Mutations in a nanobody modelled against a bacterial TfoX/Sxy family protein

The target was a bacterial TfoX/Sxy family protein: MAVSNTEKEYAMYVVDLMQSIGPVYSKKMFGGYGIFLDGLMFGLIANSVLYLKADKATETDFTERGLEAFSYQKQGKIFKLGYFQAPEETLDNIGEMRDWANKAYSVAIRAANPKKKK

The starting nanobody, numbered sequentially along its chain, was: QVQLQESGGGLVQAGGSLRLSCAASGRTDSLIALGWFRQAPGKEREFVTAISWRGSSTNYADSVKGRFTISRDNAKNTAYLQMNSLKPEDTAVYYCAGIQRTSRGGGRAEFYWGQGTQVTVSS

Here is the predicted structure of the unmutated complex.
Amino acid sequence: MAVSNTEKEYAMYVVDLMQSIGPVYSKKMFGGYGIFLDGLMFGLIANSVLYLKADKATETDFTERGLEAFSYQKQGKIFKLGYFQAPEETLDNIGEMRDWANKAYSVAIRAANPKKKK
Amino acid sequence: QVQLQESGGGLVQAGGSLRLSCAASGRTDSLIALGWFRQAPGKEREFVTAISWRGSSTNYADSVKGRFTISRDNAKNTAYLQMNSLKPEDTAVYYCAGIQRTSRGGGRAEFYWGQGTQVTVSS
């Protein structure tokens, strides 16, 4: 999957919207951009779509809004990465982006520390 | 399609001010935001600022906070960038960007670009 000539600028725009949660940065990755804070990936951009990390505790917040999971197909099988489309309002509302990005970052923290589950 | 008409660049001394304008025409009903990116010689294009077209949000790159102010006039379909306390490192071609929704659902935007306006800040 090729990175479009506008996808880099989209990643820059997204990272800037997220600065209220900390020094968020992006890295070019195979097929798009990863979105990171403190070395933990909590977002991705693929095909010029922003997706945010979710888990069992948060995925209903996405699915009840009709937001779709990121998936790709390999050799006839569908693979899912636990990322969902960001809500539309995050792209032009800093408070909404902060809330949803923090939710995704919290998922990434939980995934990095699974032994803290009760 | 959205077309963007830019104006307002020029040469200014350090500490001075300039005001850029970006007028949008064509299909503006799905515009999410207007904003500016800039590109200095030999450097990659970088985000400067954006203002939501229908909402009340603005955001700024750290390098321009407190010095630049973005505003809009929806009756004229125009965004304005007031640039104060200009520094030589602000020298760049400034590109107006229109950010437009291209599909239903979240996470997707499409960019439209103006032709660019040179801003040169001398010591």

All structures and effects on binding described here were computed, and none was measured.

Design 1 introduced Ser52→Tyr/Ile99→Asn/Phe111→Trp into the starting nanobody. Ser52 in CDR2 had no stable contact, while in CDR3 Ile99 packed against target Tyr13 and Phe111 against target Glu9 and Tyr10. The calculation disfavored the combination, and the starting sequence remained the incumbent. No reliable binding mode emerged. Lost hydrophobic contact or crowding by the larger rings could have been responsible, but the mutations were not separated.

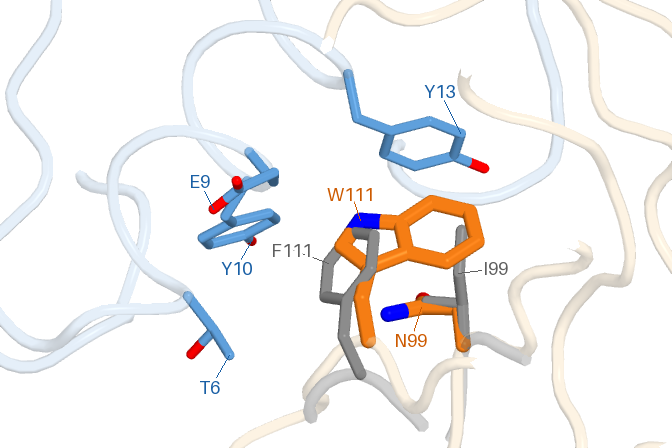
Phe111→Trp and Ile99→Asn laid onto the earlier pose near target Thr6, Glu9, Tyr10 and Tyr13, with old side chains gray, new ones orange and target residues blue. Each close-up shows one of several predicted models, with close polar atoms joined by dashes; a bond that most other predictions lack is treated as absent in the text.

Design 2 carried Ala33→Val/Thr102→Leu/Gly106→Val. Ala33 in CDR1 grazed target Tyr13. In CDR3, Thr102 had no lasting contact, and Gly106 only brushed target Val49, Leu67 and Gln85 through Glu88. This design came out far ahead in the prediction and became the incumbent. Val33 packed on target Asp92 and Val106 on target Gln85, while Leu102 stayed unengaged. In CDR2, Ser52 gained a hydrogen bond to target Asp92, and Arg54 gained packing and a salt bridge with target Glu88. The valines may have filled loose spaces, although no single mutation could be credited.

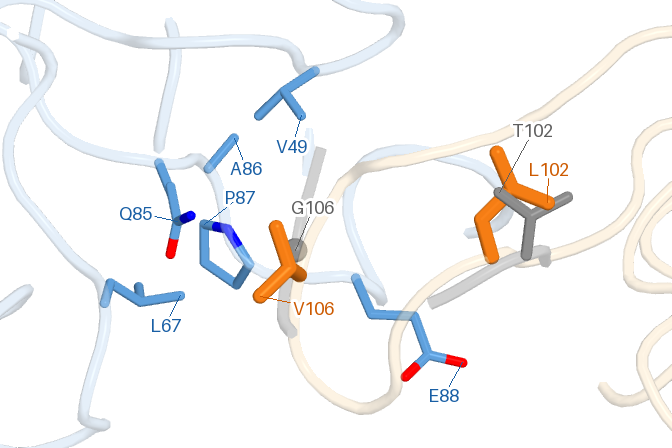
Gly106→Val and Thr102→Leu, with target Val49, Leu67 and Gln85 through Glu88.

Design 3 made the mutation Phe111→Asn. In the incumbent, this ring rested against Thr6, Tyr10 and Tyr13 of a target helix. The change was expected to hurt binding severely and was dropped. The complex could no longer be modelled with confidence, probably because a small polar amide could not replace a broad nonpolar ring against the tyrosines.

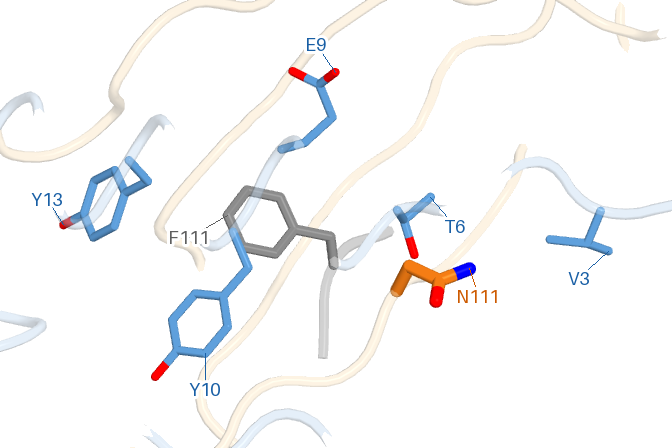
Phe111→Asn, with target Val3, Thr6, Glu9, Tyr10 and Tyr13.

Design 4 tested Val106→Thr, at the residue that packed on Gln85 in a target strand. It was far inferior by the score, so valine stayed. No dependable pose was found. Threonine has nearly the shape of valine but exchanges a methyl for a hydroxyl, which suggested that the site needed a nonpolar group.

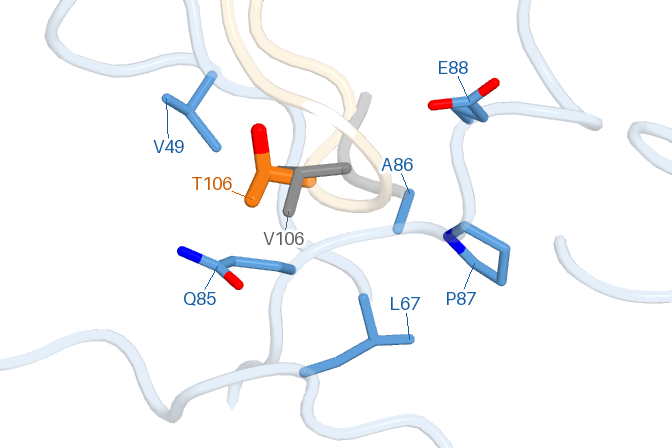
Val106→Thr, with target Val49, Leu67 and Gln85 through Glu88.

In design 5 the mutation was Gly107→Ile. The backbone of this CDR3 glycine hydrogen-bonded to target Tyr10 and to the backbones of target Leu50 and Ala86. The calculation strongly disfavored isoleucine, and the incumbent stood. The nanobody's placement became uncertain. With the main chain held so close to the target, a bulky branched side chain probably had too little room.

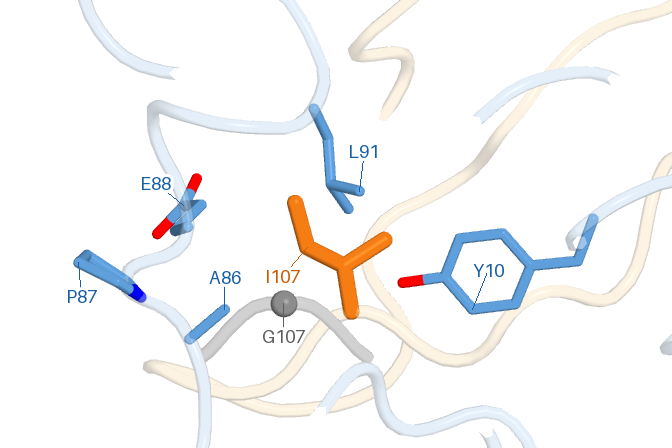
Gly107→Ile laid onto the earlier pose, with target Tyr10, Ala86, Pro87, Glu88 and Leu91.

Design 6 combined Arg54→Lys/Gly107→Lys/Ala109→Leu. Arg54 packed against and formed salt bridges with target Glu88 and Asp92, Gly107 made the bonds just described, and Ala109 in CDR3 was hydrogen-bonded backbone to backbone with target Ser48. The design fell far behind in the prediction and was discarded. It yielded no trustworthy pose. Crowding at position 107 would fit the isoleucine result, though the other mutations may also have contributed.

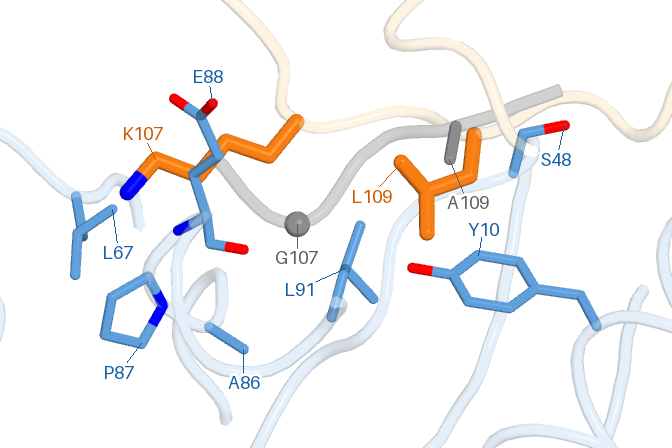
Gly107→Lys and Ala109→Leu laid onto the earlier pose, with target residues including Tyr10, Ser48, Ala86 and Leu91.

Design 7 introduced Ser52→Pro, replacing a serine that both packed on and hydrogen-bonded to target Asp92. Proline was inferior by the score and was not retained. It still touched Asp92 but offered no hydrogen bond. Arg54 also lost its packing on target Glu88 and Asp92, and Ser57 in CDR2 lost a hydrogen bond to the backbone of target Ile94. The rigid ring may have reshaped the loop as well as removing the hydroxyl.

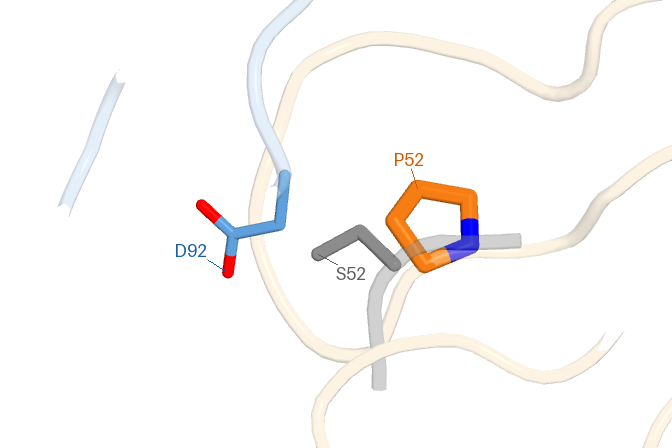
Ser52→Pro, with target Asp92.

Design 8 carried Ser52→Thr/Arg101→Leu/Arg108→His. Ser52 bonded to target Asp92, while in CDR3 Arg101 packed and formed a salt bridge with target Glu88, and Arg108 lay against target Ser48 and Val49. The prediction was essentially unchanged, and the incumbent was kept. Each new residue packed on the same partners, without the hydrogen bond or salt bridge. Binder Ile32 gained packing on target Asp92, Ser57 traded its bond to target Ile94 for packing, and Arg54 lost its packing. Gains and losses may have cancelled, so no mutation was shown to be neutral alone.

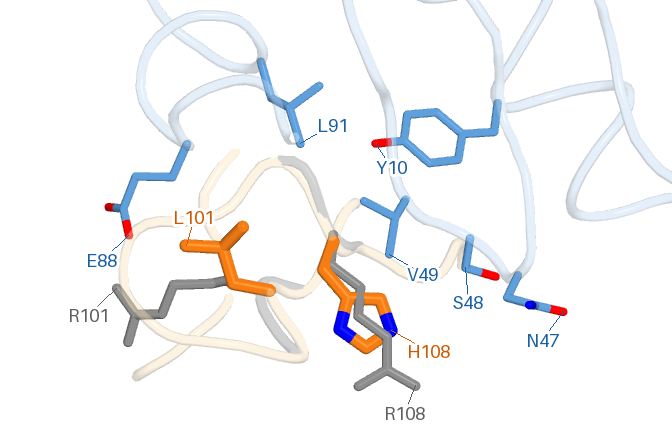
Arg108→His and Arg101→Leu, with target Tyr10, Asn47, Ser48, Val49, Glu88 and Leu91.

Design 9 tested Gly105→Leu in CDR3, where the glycine's main chain hydrogen-bonded to both the backbone and the side chain of target Glu88. The mutation was expected to help, and this design became the incumbent. Leu105 preserved the backbone-to-backbone bond. Elsewhere, Ser57 gained packing on target Ile94 and Arg108 bonded to the backbone of target Asn47, while Arg54 stopped packing on Glu88. Replacing a flexible glycine may have steadied the loop, although the contacts gave no clear explanation.

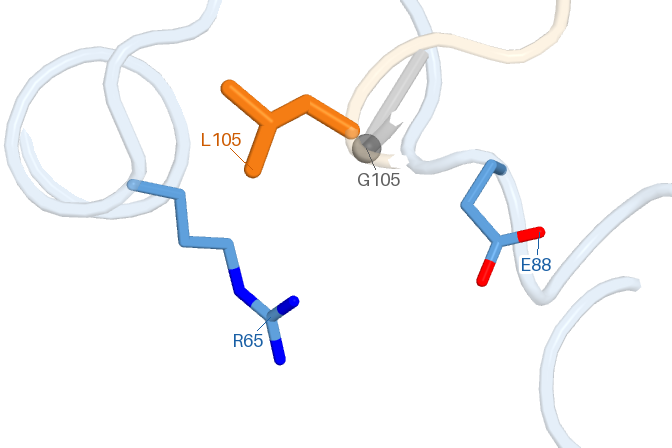
Gly105→Leu, with target Arg65 and Glu88.

Design 10 made the mutation Gly107→Ala, at the glycine whose backbone bonded to target Tyr10, Leu50 and Ala86. The calculation favored alanine, which was carried forward. Ala107 kept all those bonds and added packing on target Ala86 and Leu91. A methyl group apparently filled a small hydrophobic space that could not accommodate isoleucine or, presumably, lysine.

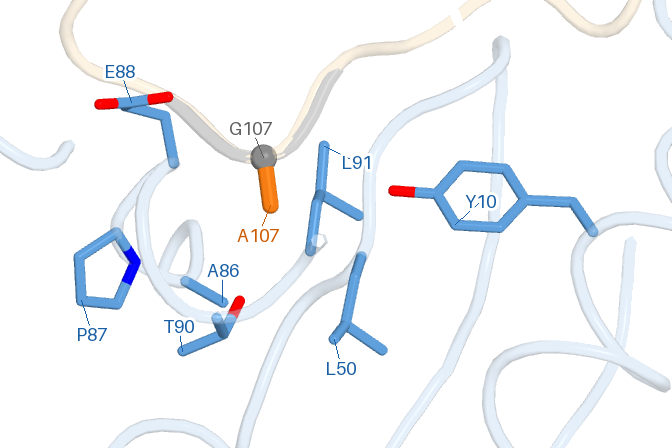
Gly107→Ala, with target residues including Tyr10, Leu50, Ala86 and Leu91.

Design 11 combined Ser52→Gly/Arg54→Lys/Arg104→Lys. Ser52 and Arg54 both engaged target Asp92, Arg54 also paired with target Glu88, and Arg104 in CDR3 scarcely reached Glu88. The result was much inferior by the score, leaving the incumbent in place. Neither Gly52 nor Lys54 held a stable contact, and Lys104 remained marginal. Framework Phe47 lost its packing on target Tyr13, as did Ser57 on target Ile94, although Ile32 gained contact with Asp92. Losing CDR2's hold on the acidic helix was the likely cause, but its mutations could not be judged separately.

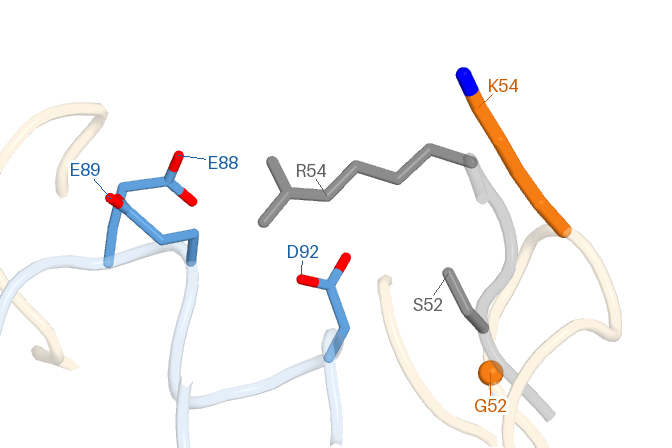
Arg54→Lys and Ser52→Gly, with target Glu88, Glu89 and Asp92.

In design 12 the mutation was Ile99→Leu, at a residue that packed on target Tyr13. Leucine was strongly favored by the calculation and entered the incumbent. It contacted target Tyr10 as well as Tyr13. Binder Arg45 gained packing on target Glu9, Ala50 packed on Tyr13, and Glu110 hydrogen-bonded to target Ser48, whereas Arg54 and Val106 lost packing on target Asp92 and Val49, respectively. Moving the branch point farther from the backbone probably let the same hydrophobic volume fit both tyrosines.

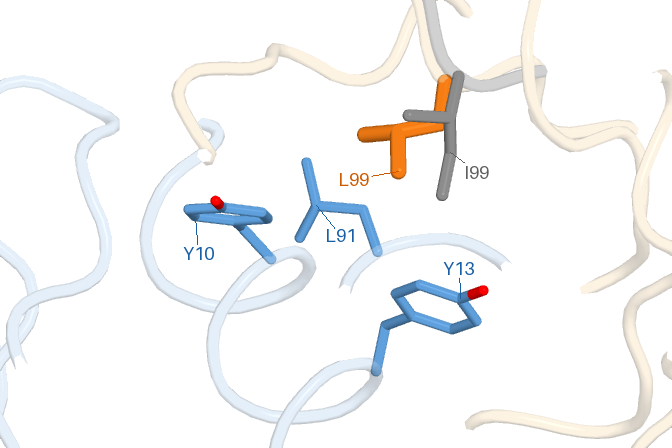
Ile99→Leu, with target Tyr10, Tyr13 and Leu91.

Design 13 introduced Arg54→Tyr, replacing the arginine that bridged target Glu88 and Asp92. It was expected to hurt binding greatly and was set aside. Tyr54 found no consistent partner. Arg101 formed a new salt bridge with Asp92, but Val33 lost its packing there, and Phe47 lost contact with target Tyr13 and Asp16. A neutral ring apparently could not substitute for a guanidinium group spanning neighboring carboxylates.

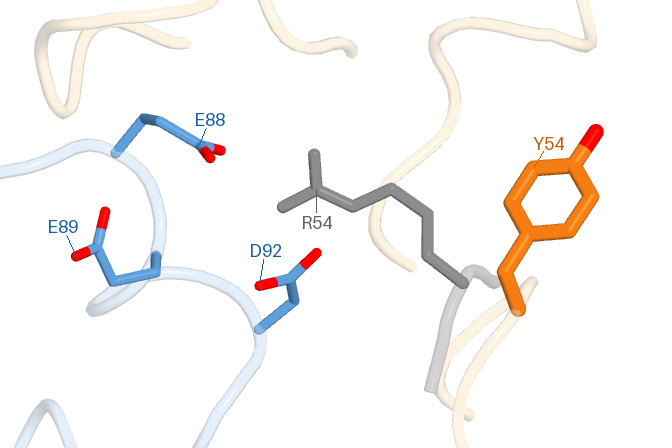
Arg54→Tyr, with target Glu88, Glu89 and Asp92.

Design 14 tested Asn59→Asp in CDR2, where the asparagine hydrogen-bonded to target Asp16. It came out behind in the prediction, and asparagine was retained. Asp59 placed a negative charge beside Asp16, probably turning an attraction into a repulsion. Ser57 lost its hold on target Ile94 and Ala50 its packing on target Tyr13, while Glu110 gained packing on target Ser48.

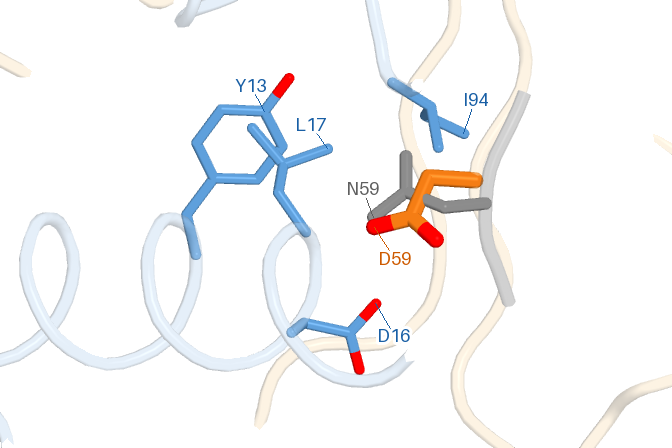
Asn59→Asp, with target Tyr13, Asp16, Leu17 and Ile94.

Design 15 carried Ser103→Thr, at a CDR3 residue that only skimmed target Glu88. The calculation showed no clear preference, and the incumbent stayed. Thr103 was equally peripheral, which probably explained the indifference. Some contacts shifted elsewhere: Asn59, for example, lost its bond to target Asp16 and packed on target Ile94.

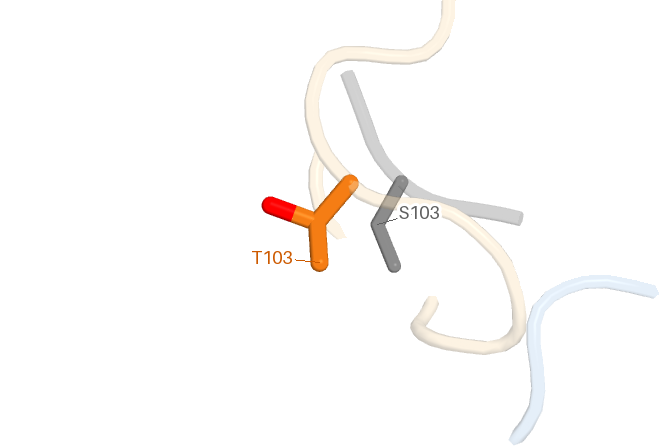
Ser103→Thr, with no target residue near enough to be drawn.

The best design overall was design 12, carrying Ala33→Val/Ile99→Leu/Thr102→Leu/Gly105→Leu/Gly106→Val/Gly107→Ala. It came out far ahead of the start in the prediction, with a confidently modelled interface. Its sequence was: QVQLQESGGGLVQAGGSLRLSCAASGRTDSLIVLGWFRQAPGKEREFVTAISWRGSSTNYADSVKGRFTISRDNAKNTAYLQMNSLKPEDTAVYYCAGLQRLSRLVARAEFYWGQGTQVTVSS

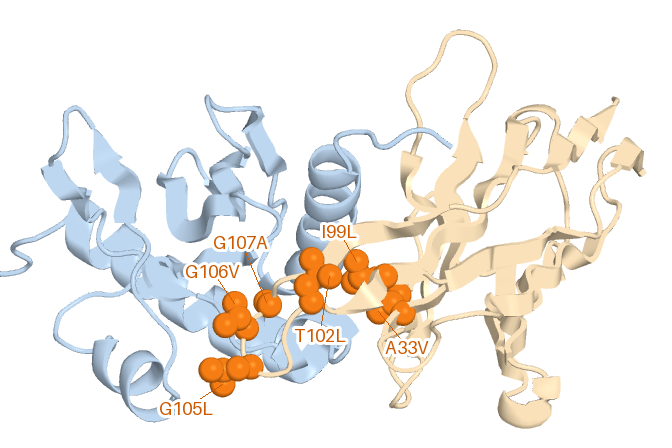
The whole final complex, with the target pale blue, the binder pale orange and side chains that differ from the start as orange spheres.

The predictions favored a binder whose CDR3 lay close against the target, with backbone hydrogen bonds from positions 105, 107 and 109 to target Glu88, Leu50, Ala86 and Ser48. Along this stretch they preferred leucine at 105, which packed on target Leu67 in the best design, nonpolar valine at 106 and a side chain as small as alanine at 107. The target helix bearing Tyr10 and Tyr13 was best met by hydrophobic Leu99 and aromatic Phe111. Framework Phe37, Glu44, Arg45, Phe47 and Trp113 also contacted that helix, but were never varied.

On the acidic surface, the predictions favored Arg54 opposite target Glu88 and Asp92, small Ser52 beside Asp92, and neutral Asn59 near target Asp16. They argued against bulk at 107, threonine at 106, asparagine at 111, proline at 52, negative charge at 59 and replacing Arg54, whose lysine substitute made no lasting contact in the modelled combination. Positions 101, 103 and 108 appeared more tolerant, although 101 and 108 were changed only together with position 52.